Substitutions in a minibinder against a DUF559 domain-containing protein

The target was a DUF559 domain-containing protein: MRKVNPRAKELRQQMPEAERLLWTHIRRRQLDGHKFRRQHAIGPYIVDFICLDRKLVIELDGGQHGEADARAYDARRTEFLEQEGFDVIRFWNIDVFETLDGVLERIAEALRVPPHGD

The starting minibinder was: QRYFRPRAAYSRNRQYLVRLLGFFRQGNFEDLRKVLREFARDLREREPGVVLLILRYAYRRIAEQADPDSPNGRRAARIFAEVLREQ

This is the structural model for those sequences.
């Protein structure tokens, strides 16, 4: 009985749906004409979304990482991407669903800034 | 690195969720149904490609508040199923 955690199952099921929801709004150049790609490999990492022209990486997270280990891993991941000239912005899945307009505005704001490392 | 924090958490989806949760907690299933239909109409206008995706998310948020086998959980489930079928 206690081996099944309904909350963890719900969070795993939300990850593809949040990605799909955001993708629906950024695909096909519909956000200021910028091209995004999904599940793009860069170095040792696969990022959720990337705009190569503006060097912007978008990461969605369901909060599944351990607190200390997740922070350390996220820091190394972010440092690598920033050294390659990318800006990295992260959203919780819940914010994608519940504050989508804010998420899209934040992405649009990031797209207006010149690429990191110029 | 920092996760995005919504400024003054304004979002139409969140506003509908707050209303739906409120009516669910009150046991006011008549208004729950009305607000859910209102939400669906709004989503058809704003988010035509993802109406069902967002409505299913809204149901999951309600289901976190109740045993799905309880009378109130079953009533909410039936109302959501009804409205989703209309989409």
């Amino acid at each position: 009985m206690r081996k099944v955690n309904p909350r963890a199952k719900e969070l795993r099921q939300q990850m593809p749906e949040a990605e799909r929801l955001l993708w629906t709004h950024i695909r096909r150049r519909q956000l200021d004409g910028h091209k995004f790609r999904r599940q793009h490999a860069i170095g040792p990492y696969i990022v959720d979304f990337i705009c190569l022209d503006r060097k912007l990486v978008i990461e969605l997270d369901g909060g599944q990482h351990g607190e200390a280990d997740a922070r350390a891993y996220d820091a190394r991941r972010t440092e690598f991407l920033e050294q390659e000239g990318f800006d990295v912005i992260r959203f919780w899945n819940i914010d994608v669903f519940e504050t989508l307009d804010g998420v899209l505005e934040r992405i649009a704001e990031a797209l207006r800034v010149p690429p990191h490392g110029d | 690195q920092r996760y995005f924090r919504p400024r003054a958490a304004y979002s139409r989806n969140r506003q509908y969720l707050v209303r739906l949760l409120g009516f669910f907690r009150q046991g006011n299933f008549e208004d729950l149904r009305k607000v859910l239909r209102e939400f669906a109409r709004d989503l058809r206008e704003r988010e035509p490609g993802v109406v069902l995706l967002i409505l299913r998310y809204a149901y999951r948020r309600i289901a976190e508040q109740a045993d799905p086998d309880s009378p109130n959980g079953r009533r909410a489930a039936r109302i959501f199923a009804e409205v989703l079928r209309e989409q």

Every structure and outcome here came from a model's prediction, not from an experiment.

The first design changed the binder's R to E at position 14 and L to F at position 53, and the short version was far worse predicted binding. The variant could not be placed reliably on the target. In the starting design, which remained the reference, R14 in helix 1 formed a salt bridge with target E98, and L53 in helix 3 lay against target E17, R20 and L21. Charge repulsion at 14 or crowding at 53 could each have been responsible.

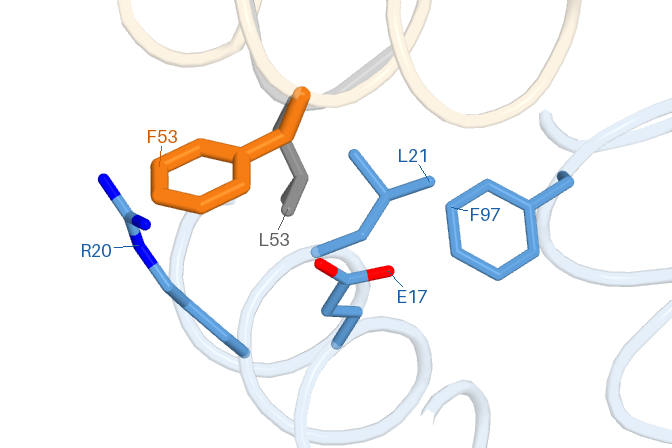
L to F at position 53, laid onto the reference pose, with the old side chain gray, the new one orange and target E17, R20, L21 and F97 blue. Dashes in these pictures mark polar contacts in a single prediction; the description keeps to bonds found in a majority of the models.

Y to D at position 3 with E to Y at position 64 was predicted to be unfavorable. Y3, in the binder's N-terminal loop, had hydrogen-bonded to target D61 and rested against R90, F91 and W92, whereas the short, acidic aspartate held no lasting contact. In helix 3, Y64 still touched target R7 but could not keep the salt bridge. The binder shifted, and its F4 lost contact with target F91.

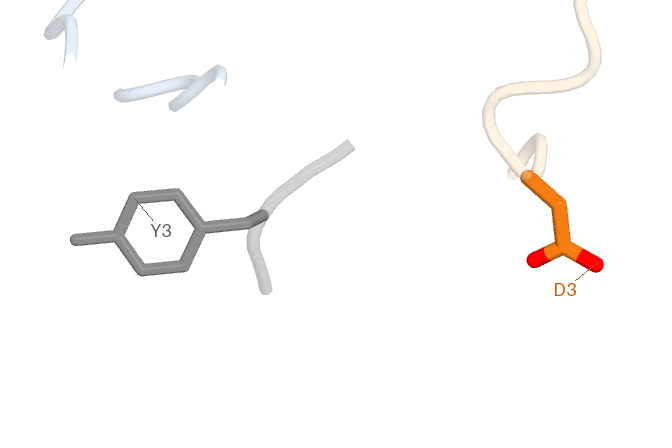
Y to D at position 3, with the old binder laid onto the new pose and no target residue near enough to draw.

A design with Q to Y at position 1, N to Y at position 13 and Y to L at position 57 showed much poorer predicted binding, with no dependable placement. Binder Q1 had only grazed the target, but N13 hydrogen-bonded to the backbone of target F97, and binder Y57 lay against target Q14, F97 and E98 with a hydrogen bond to E98. Leucine cannot make that bond, and tyrosine is much bulkier than asparagine, so these two were the likelier causes.

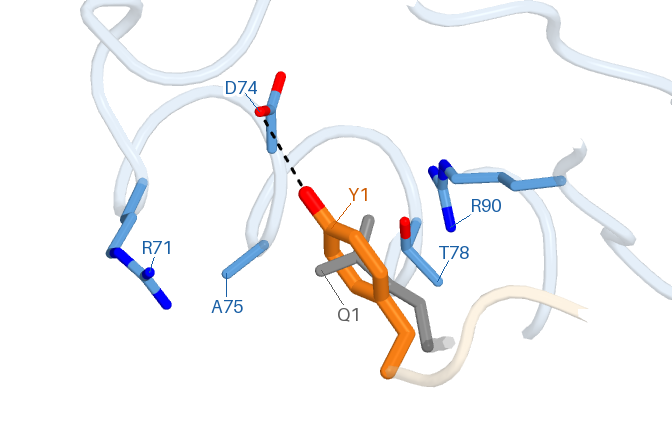
Q to Y at position 1, with target R71, D74, A75, T78 and R90.

With P to R at position 6, E to I at position 47 and L to A at position 53, the modelled binder performed far worse than the reference and had no well-defined position. Its loop residue P6 had sat against target D95 and T99, and its E47, in the loop before helix 3, had hydrogen-bonded to target H25. Giving up a rigid proline, that bond and most of the leucine side chain may have loosened separate parts of the interface at once.

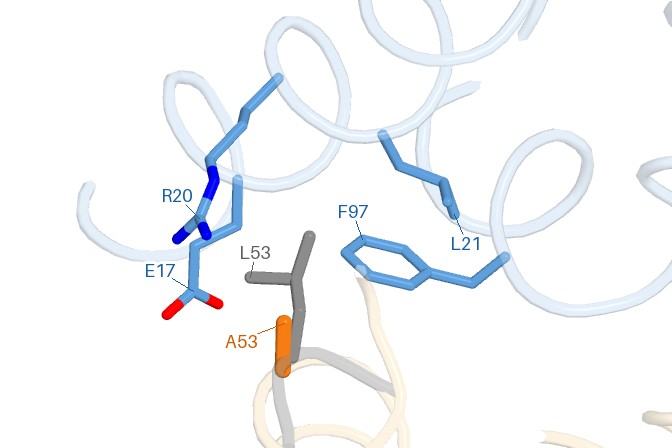
L to A at position 53, laid onto the reference pose, with target E17, R20, L21 and F97.

According to the prediction, Y to R at position 3 with F to Q at position 4 bound worse than the reference. Binder R3 gained a salt bridge to target D61 but brought its positive charge close to target R90. Binder Q4 kept the main-chain hydrogen bond to R90 and touched target I89 and F91, but lost the ring's contacts with G102, V103 and R106. Gains elsewhere, including a salt bridge from binder R7 to target E109, evidently did not compensate.

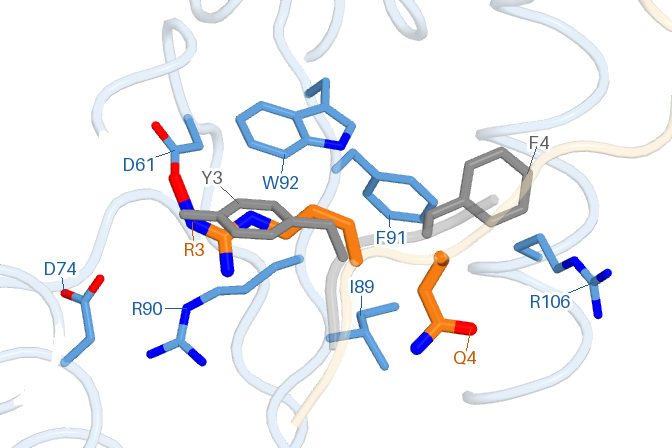
Y to R at position 3 and F to Q at position 4, with target D61, D74, I89, R90, F91, W92 and R106.

For F to W at position 4 with Y to I at position 57, the upshot was much weaker predicted binding. No convincing complex emerged. Tryptophan may have been too large for the spot phenylalanine occupied among target F91, G102, V103 and R106, while isoleucine offered neither a ring for target F97 nor a hydroxyl for E98.

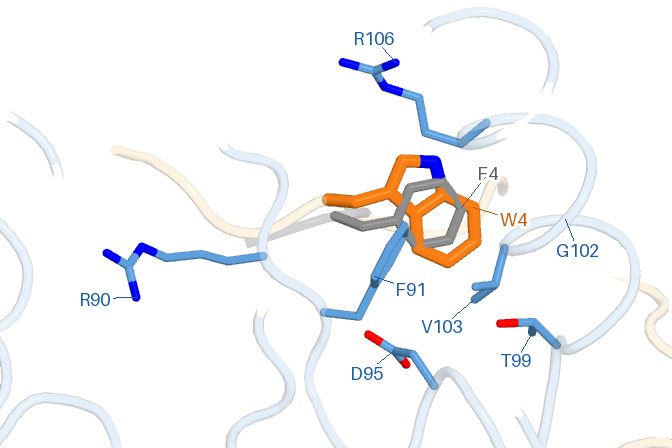
F to W at position 4, with target R90, F91, D95, T99, G102, V103 and R106.

Y to P at position 3 with E to I at position 47 was computed to be strongly unfavorable. The pair removed the side chains that had hydrogen-bonded to target D61 and H25. With the binder's placement uncertain, though, there were no new contacts to show whether either loss mattered.

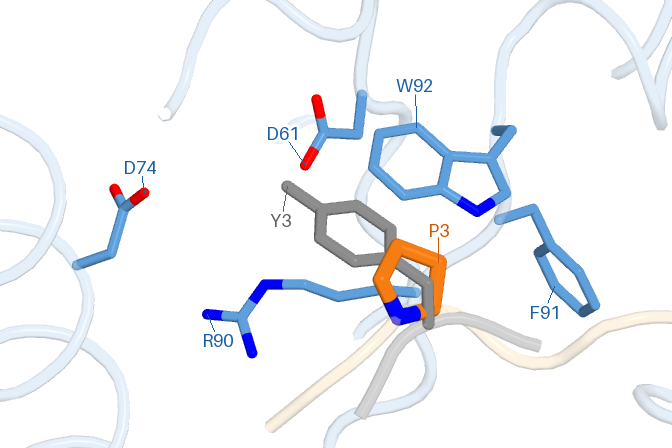
Y to P at position 3, with target D61, D74, R90, F91 and W92.

The design combining Y to N at position 3, E to N at position 47 and Y to W at position 57 showed poorer predicted binding. Binder N3 still met target R90 and W92 but no longer D61 or F91. Binder N47 preserved the hydrogen bond to target H25 and added contact with L100. The tryptophan stayed against target F97 and E98 but lost Q14 and the hydrogen bond to E98, so the cost probably lay at position 3, position 57 or both.

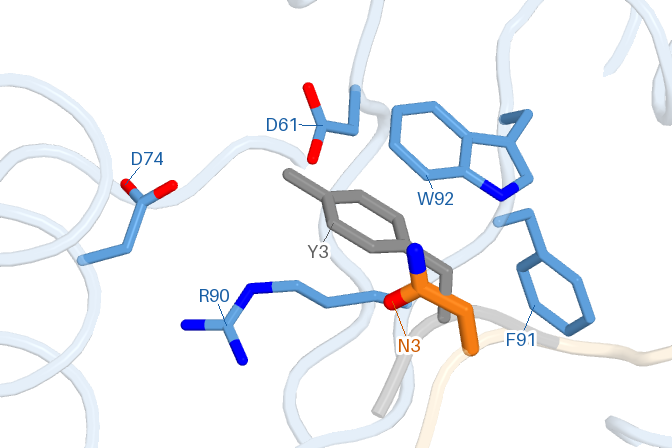
Y to N at position 3, with target D61, D74, R90, F91 and W92.

With R to E at position 2, E to A at position 47 and R to E at position 56, the binder performed worse than the reference in the prediction. Position 2 only brushed target R90 either way. In helix 3, E56 replaced a positive charge near target R20 with a salt bridge to target R7 and contact with L11, but binder A47 lost the hydrogen bond to target H25. The pose moved and binder L53 left target E17, which may have offset the better charge pairing.

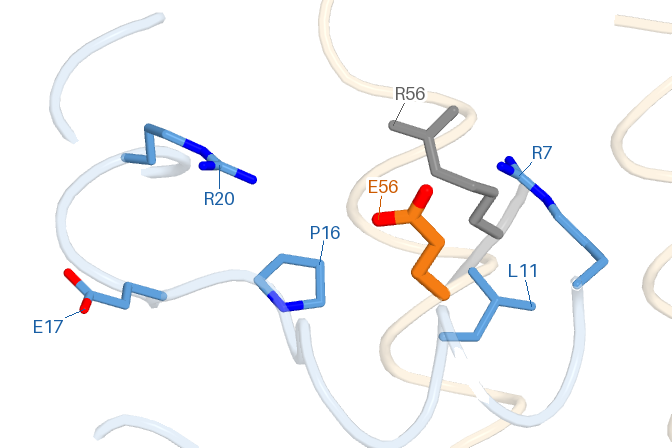
R to E at position 56, with target R7, L11, P16, E17 and R20.

The prediction had Y to R at position 3 with R to F at position 14 binding far worse than the reference, in no settled orientation. Phenylalanine could not keep the salt bridge to target E98. Arginine at 3 had allowed a defined complex earlier, which cast suspicion on position 14 or the combination, without isolating either.

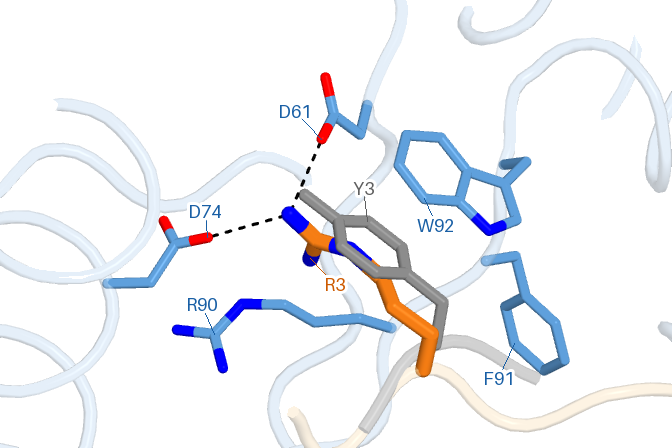
Y to R at position 3, with target D61, D74, R90, F91 and W92.

Q to M at position 1, L to F at position 53 and I to E at position 54 meant, in short, far worse expected binding. The model could not position this design with confidence. Binder L53 and I54 had both covered target L21, and a bulkier ring beside a new carboxylate was plausibly a poor match for that small hydrophobic patch.

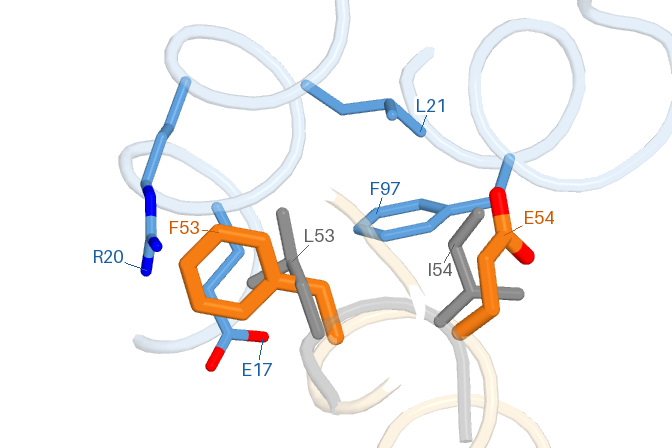
L to F at position 53 and I to E at position 54, laid onto the reference pose, with target E17, R20, L21 and F97.

Y to P at position 3, E to R at position 45 and E to F at position 47 were together predicted to be favorable, and this design became the reference. Binder P3 lay against target D61, R90, F91 and W92 without tyrosine's hydrogen bond, while position 45 in helix 2 made no persistent contact before or after. Binder F47 gave up the hydrogen bond to target H25 but spread over H25, L100 and D101, and an acid no longer sat beside D101. Binder R5 gained target W92 and a salt bridge to D95, though binder F4 lost target G102 and V103. Since P3 had fared badly alongside I47, the difference presumably came from the ring at 47, the charge at 45 or both.

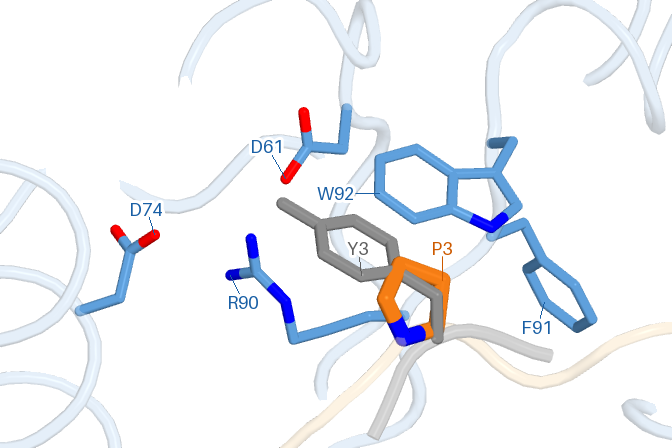
Y to P at position 3, with target D61, D74, R90, F91 and W92.

On that background, Q to R at position 1, R to D at position 5 and N to H at position 13 showed much poorer predicted binding, and the complex was left undefined. Position 1 had been peripheral. Aspartate at 5, however, put an acid where arginine had paired with target D95, and histidine may not have reproduced asparagine's hydrogen bond to the backbone of target F97.

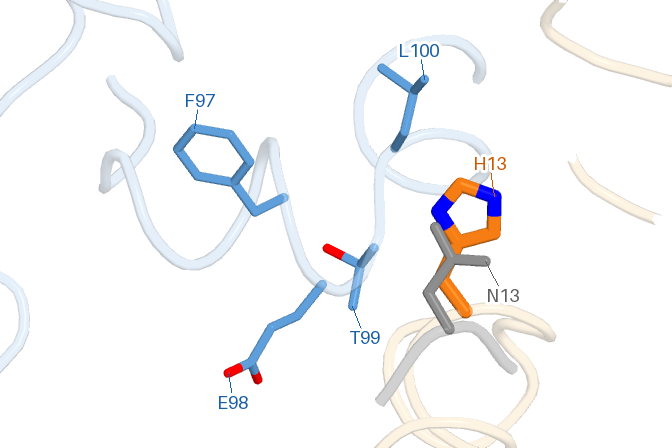
N to H at position 13, with target F97, E98, T99 and L100.

With R to L at position 5 and P to I at position 6, the modelled binder performed worse than the reference. Binder I6 kept proline's contacts with target D95, T99, G102 and V103 and added F91, but the leucine lost both target W92 and the D95 salt bridge. Farther off, binder Y57 and R60 slipped from target Q14 and E10. The extra hydrophobic contact apparently did not repay these losses.

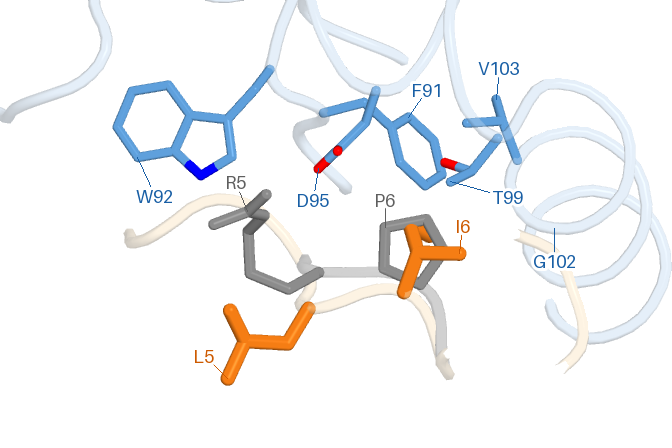
P to I at position 6 and R to L at position 5, with target F91, W92, D95, T99, G102 and V103.

According to the prediction, R to Y at position 14 with V to S at position 50 bound better than the reference, and both substitutions were carried forward. Binder R14 had already lost its salt bridge to target E98 in the reference, and tyrosine preserved the main-chain hydrogen bond to that residue. Just before helix 3, S50 exchanged valine's contacts with target L21, T24 and H25 for a hydrogen bond to H25. Binder S11 also gained a hydrogen bond to the backbone of target E98, while binder Y10 left target G102 and E105. The new polar contacts may have outweighed the lost packing, but neither substitution could be credited alone.

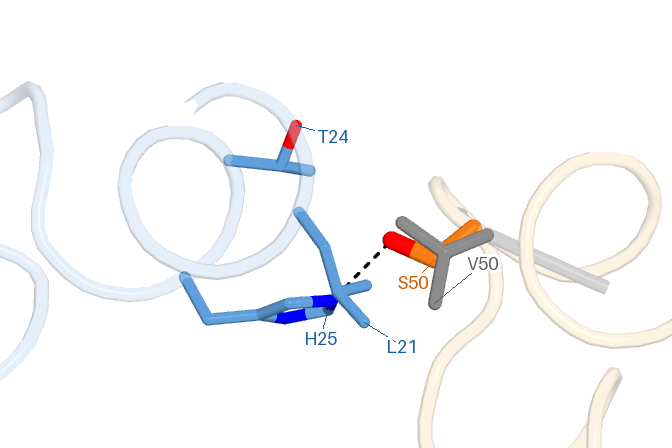
V to S at position 50, with target L21, T24 and H25.

For F to Y at position 4, F to L at position 47 and Y to H at position 57, the short version was far worse predicted binding than the new reference. Binder Y4 kept phenylalanine's contacts, L47 lost target D101, and binder H57 lost target Q14 while still hydrogen-bonding to E98. Binder R56 also came near the like-charged target R20. These modest changes did not readily explain so large a drop.

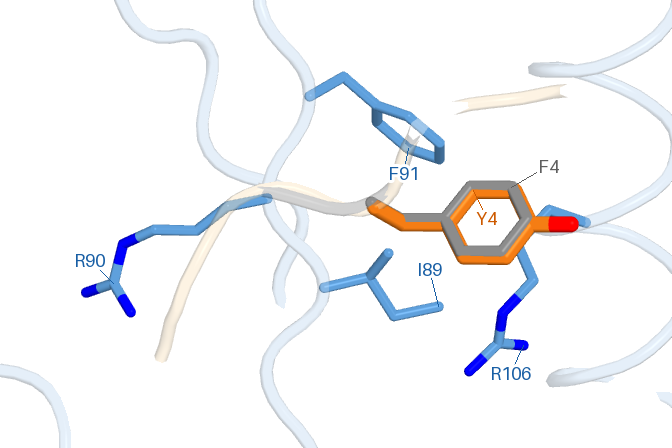
F to Y at position 4, with target I89, R90, F91 and R106.

R to L at position 5 with E to Q at position 64 came out strongly unfavorable in the prediction. The leucine touched target F91 instead of W92 and D95, and the glutamine no longer held target R7, so salt bridges disappeared from both the N-terminal loop and helix 3. The loop seemed to loosen as well: binder F4 lost its main-chain bond to target R90 and its contact with R106, and binder P6 left target D95.

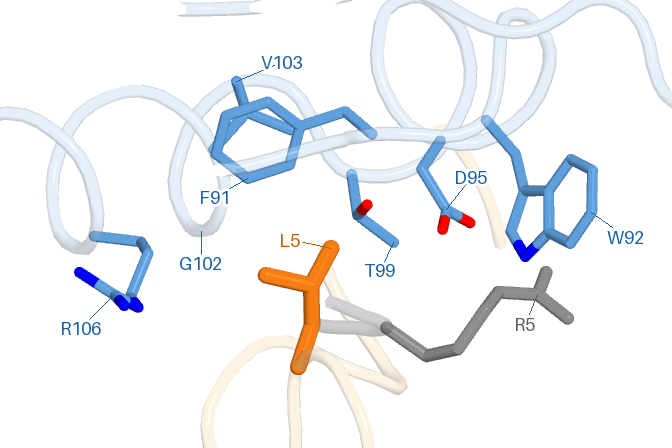
R to L at position 5, with target F91, W92, D95, T99, G102, V103 and R106.

A design with F to Q at position 47, L to H at position 53 and R to Q at position 61 showed much poorer predicted binding and gave no trustworthy complex. Polar side chains replaced the ring against target H25, L100 and D101 and the leucine against target E17 and L21. Helix 3 also lost the charge through which its R61 had paired with target E98. Any of these could have contributed.

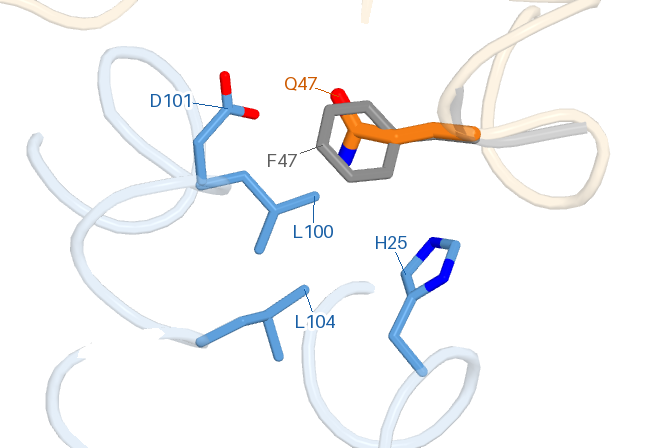
F to Q at position 47, laid onto the reference pose, with target H25, L100, D101 and L104.

The best design overall carried Y to P at position 3, R to Y at position 14, E to R at position 45, E to F at position 47 and V to S at position 50. It was predicted to bind far better than the start, through a confidently modelled interface.

Its sequence was: QRPFRPRAAYSRNYQYLVRLLGFFRQGNFEDLRKVLREFARDLRRRFPGSVLLILRYAYRRIAEQADPDSPNGRRAARIFAEVLREQ

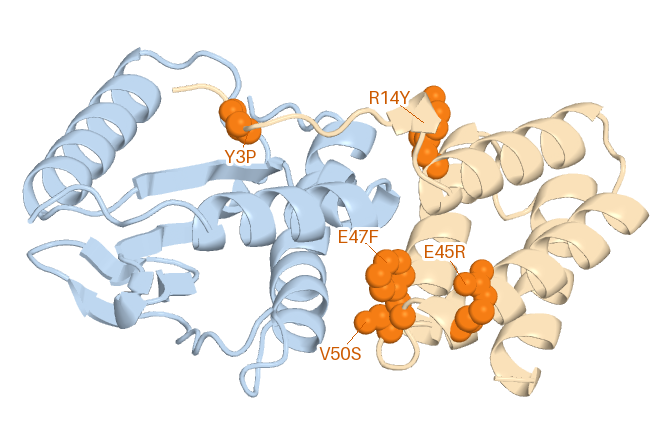
The whole final complex, with the target pale blue, the binder pale orange and the side chains that differ from the start as orange spheres.

The predictions favored a binder whose N-terminal loop lay along the target strand from R90 to W92. Proline could supply the packing at position 3, phenylalanine at 4 joined a main-chain bond to target R90 with packing against F91 and R106, arginine at 5 paired with target D95, and proline at 6 covered target T99, G102 and V103. Around target F97 and E98, they favored hydrogen bonds from binder S11, N13, Y57 and the backbone at 14, plus a salt bridge from binder R61. Near target H25, the preferred combination was an aromatic ring at 47 and a small hydroxyl at 50. Helix 3 kept aliphatic L53 and I54 over target L21, with its R60 and E64 paired to target E17 and R7, respectively.

Because substitutions always came in groups, the things to avoid were patterns rather than isolated effects. Every design that replaced binder F4, R5, P6, N13, L53, Y57 or E64 was predicted to bind worse, even when one aromatic ring replaced another. The predictions also went against new salt bridges that came at the expense of existing packing and hydrogen bonds.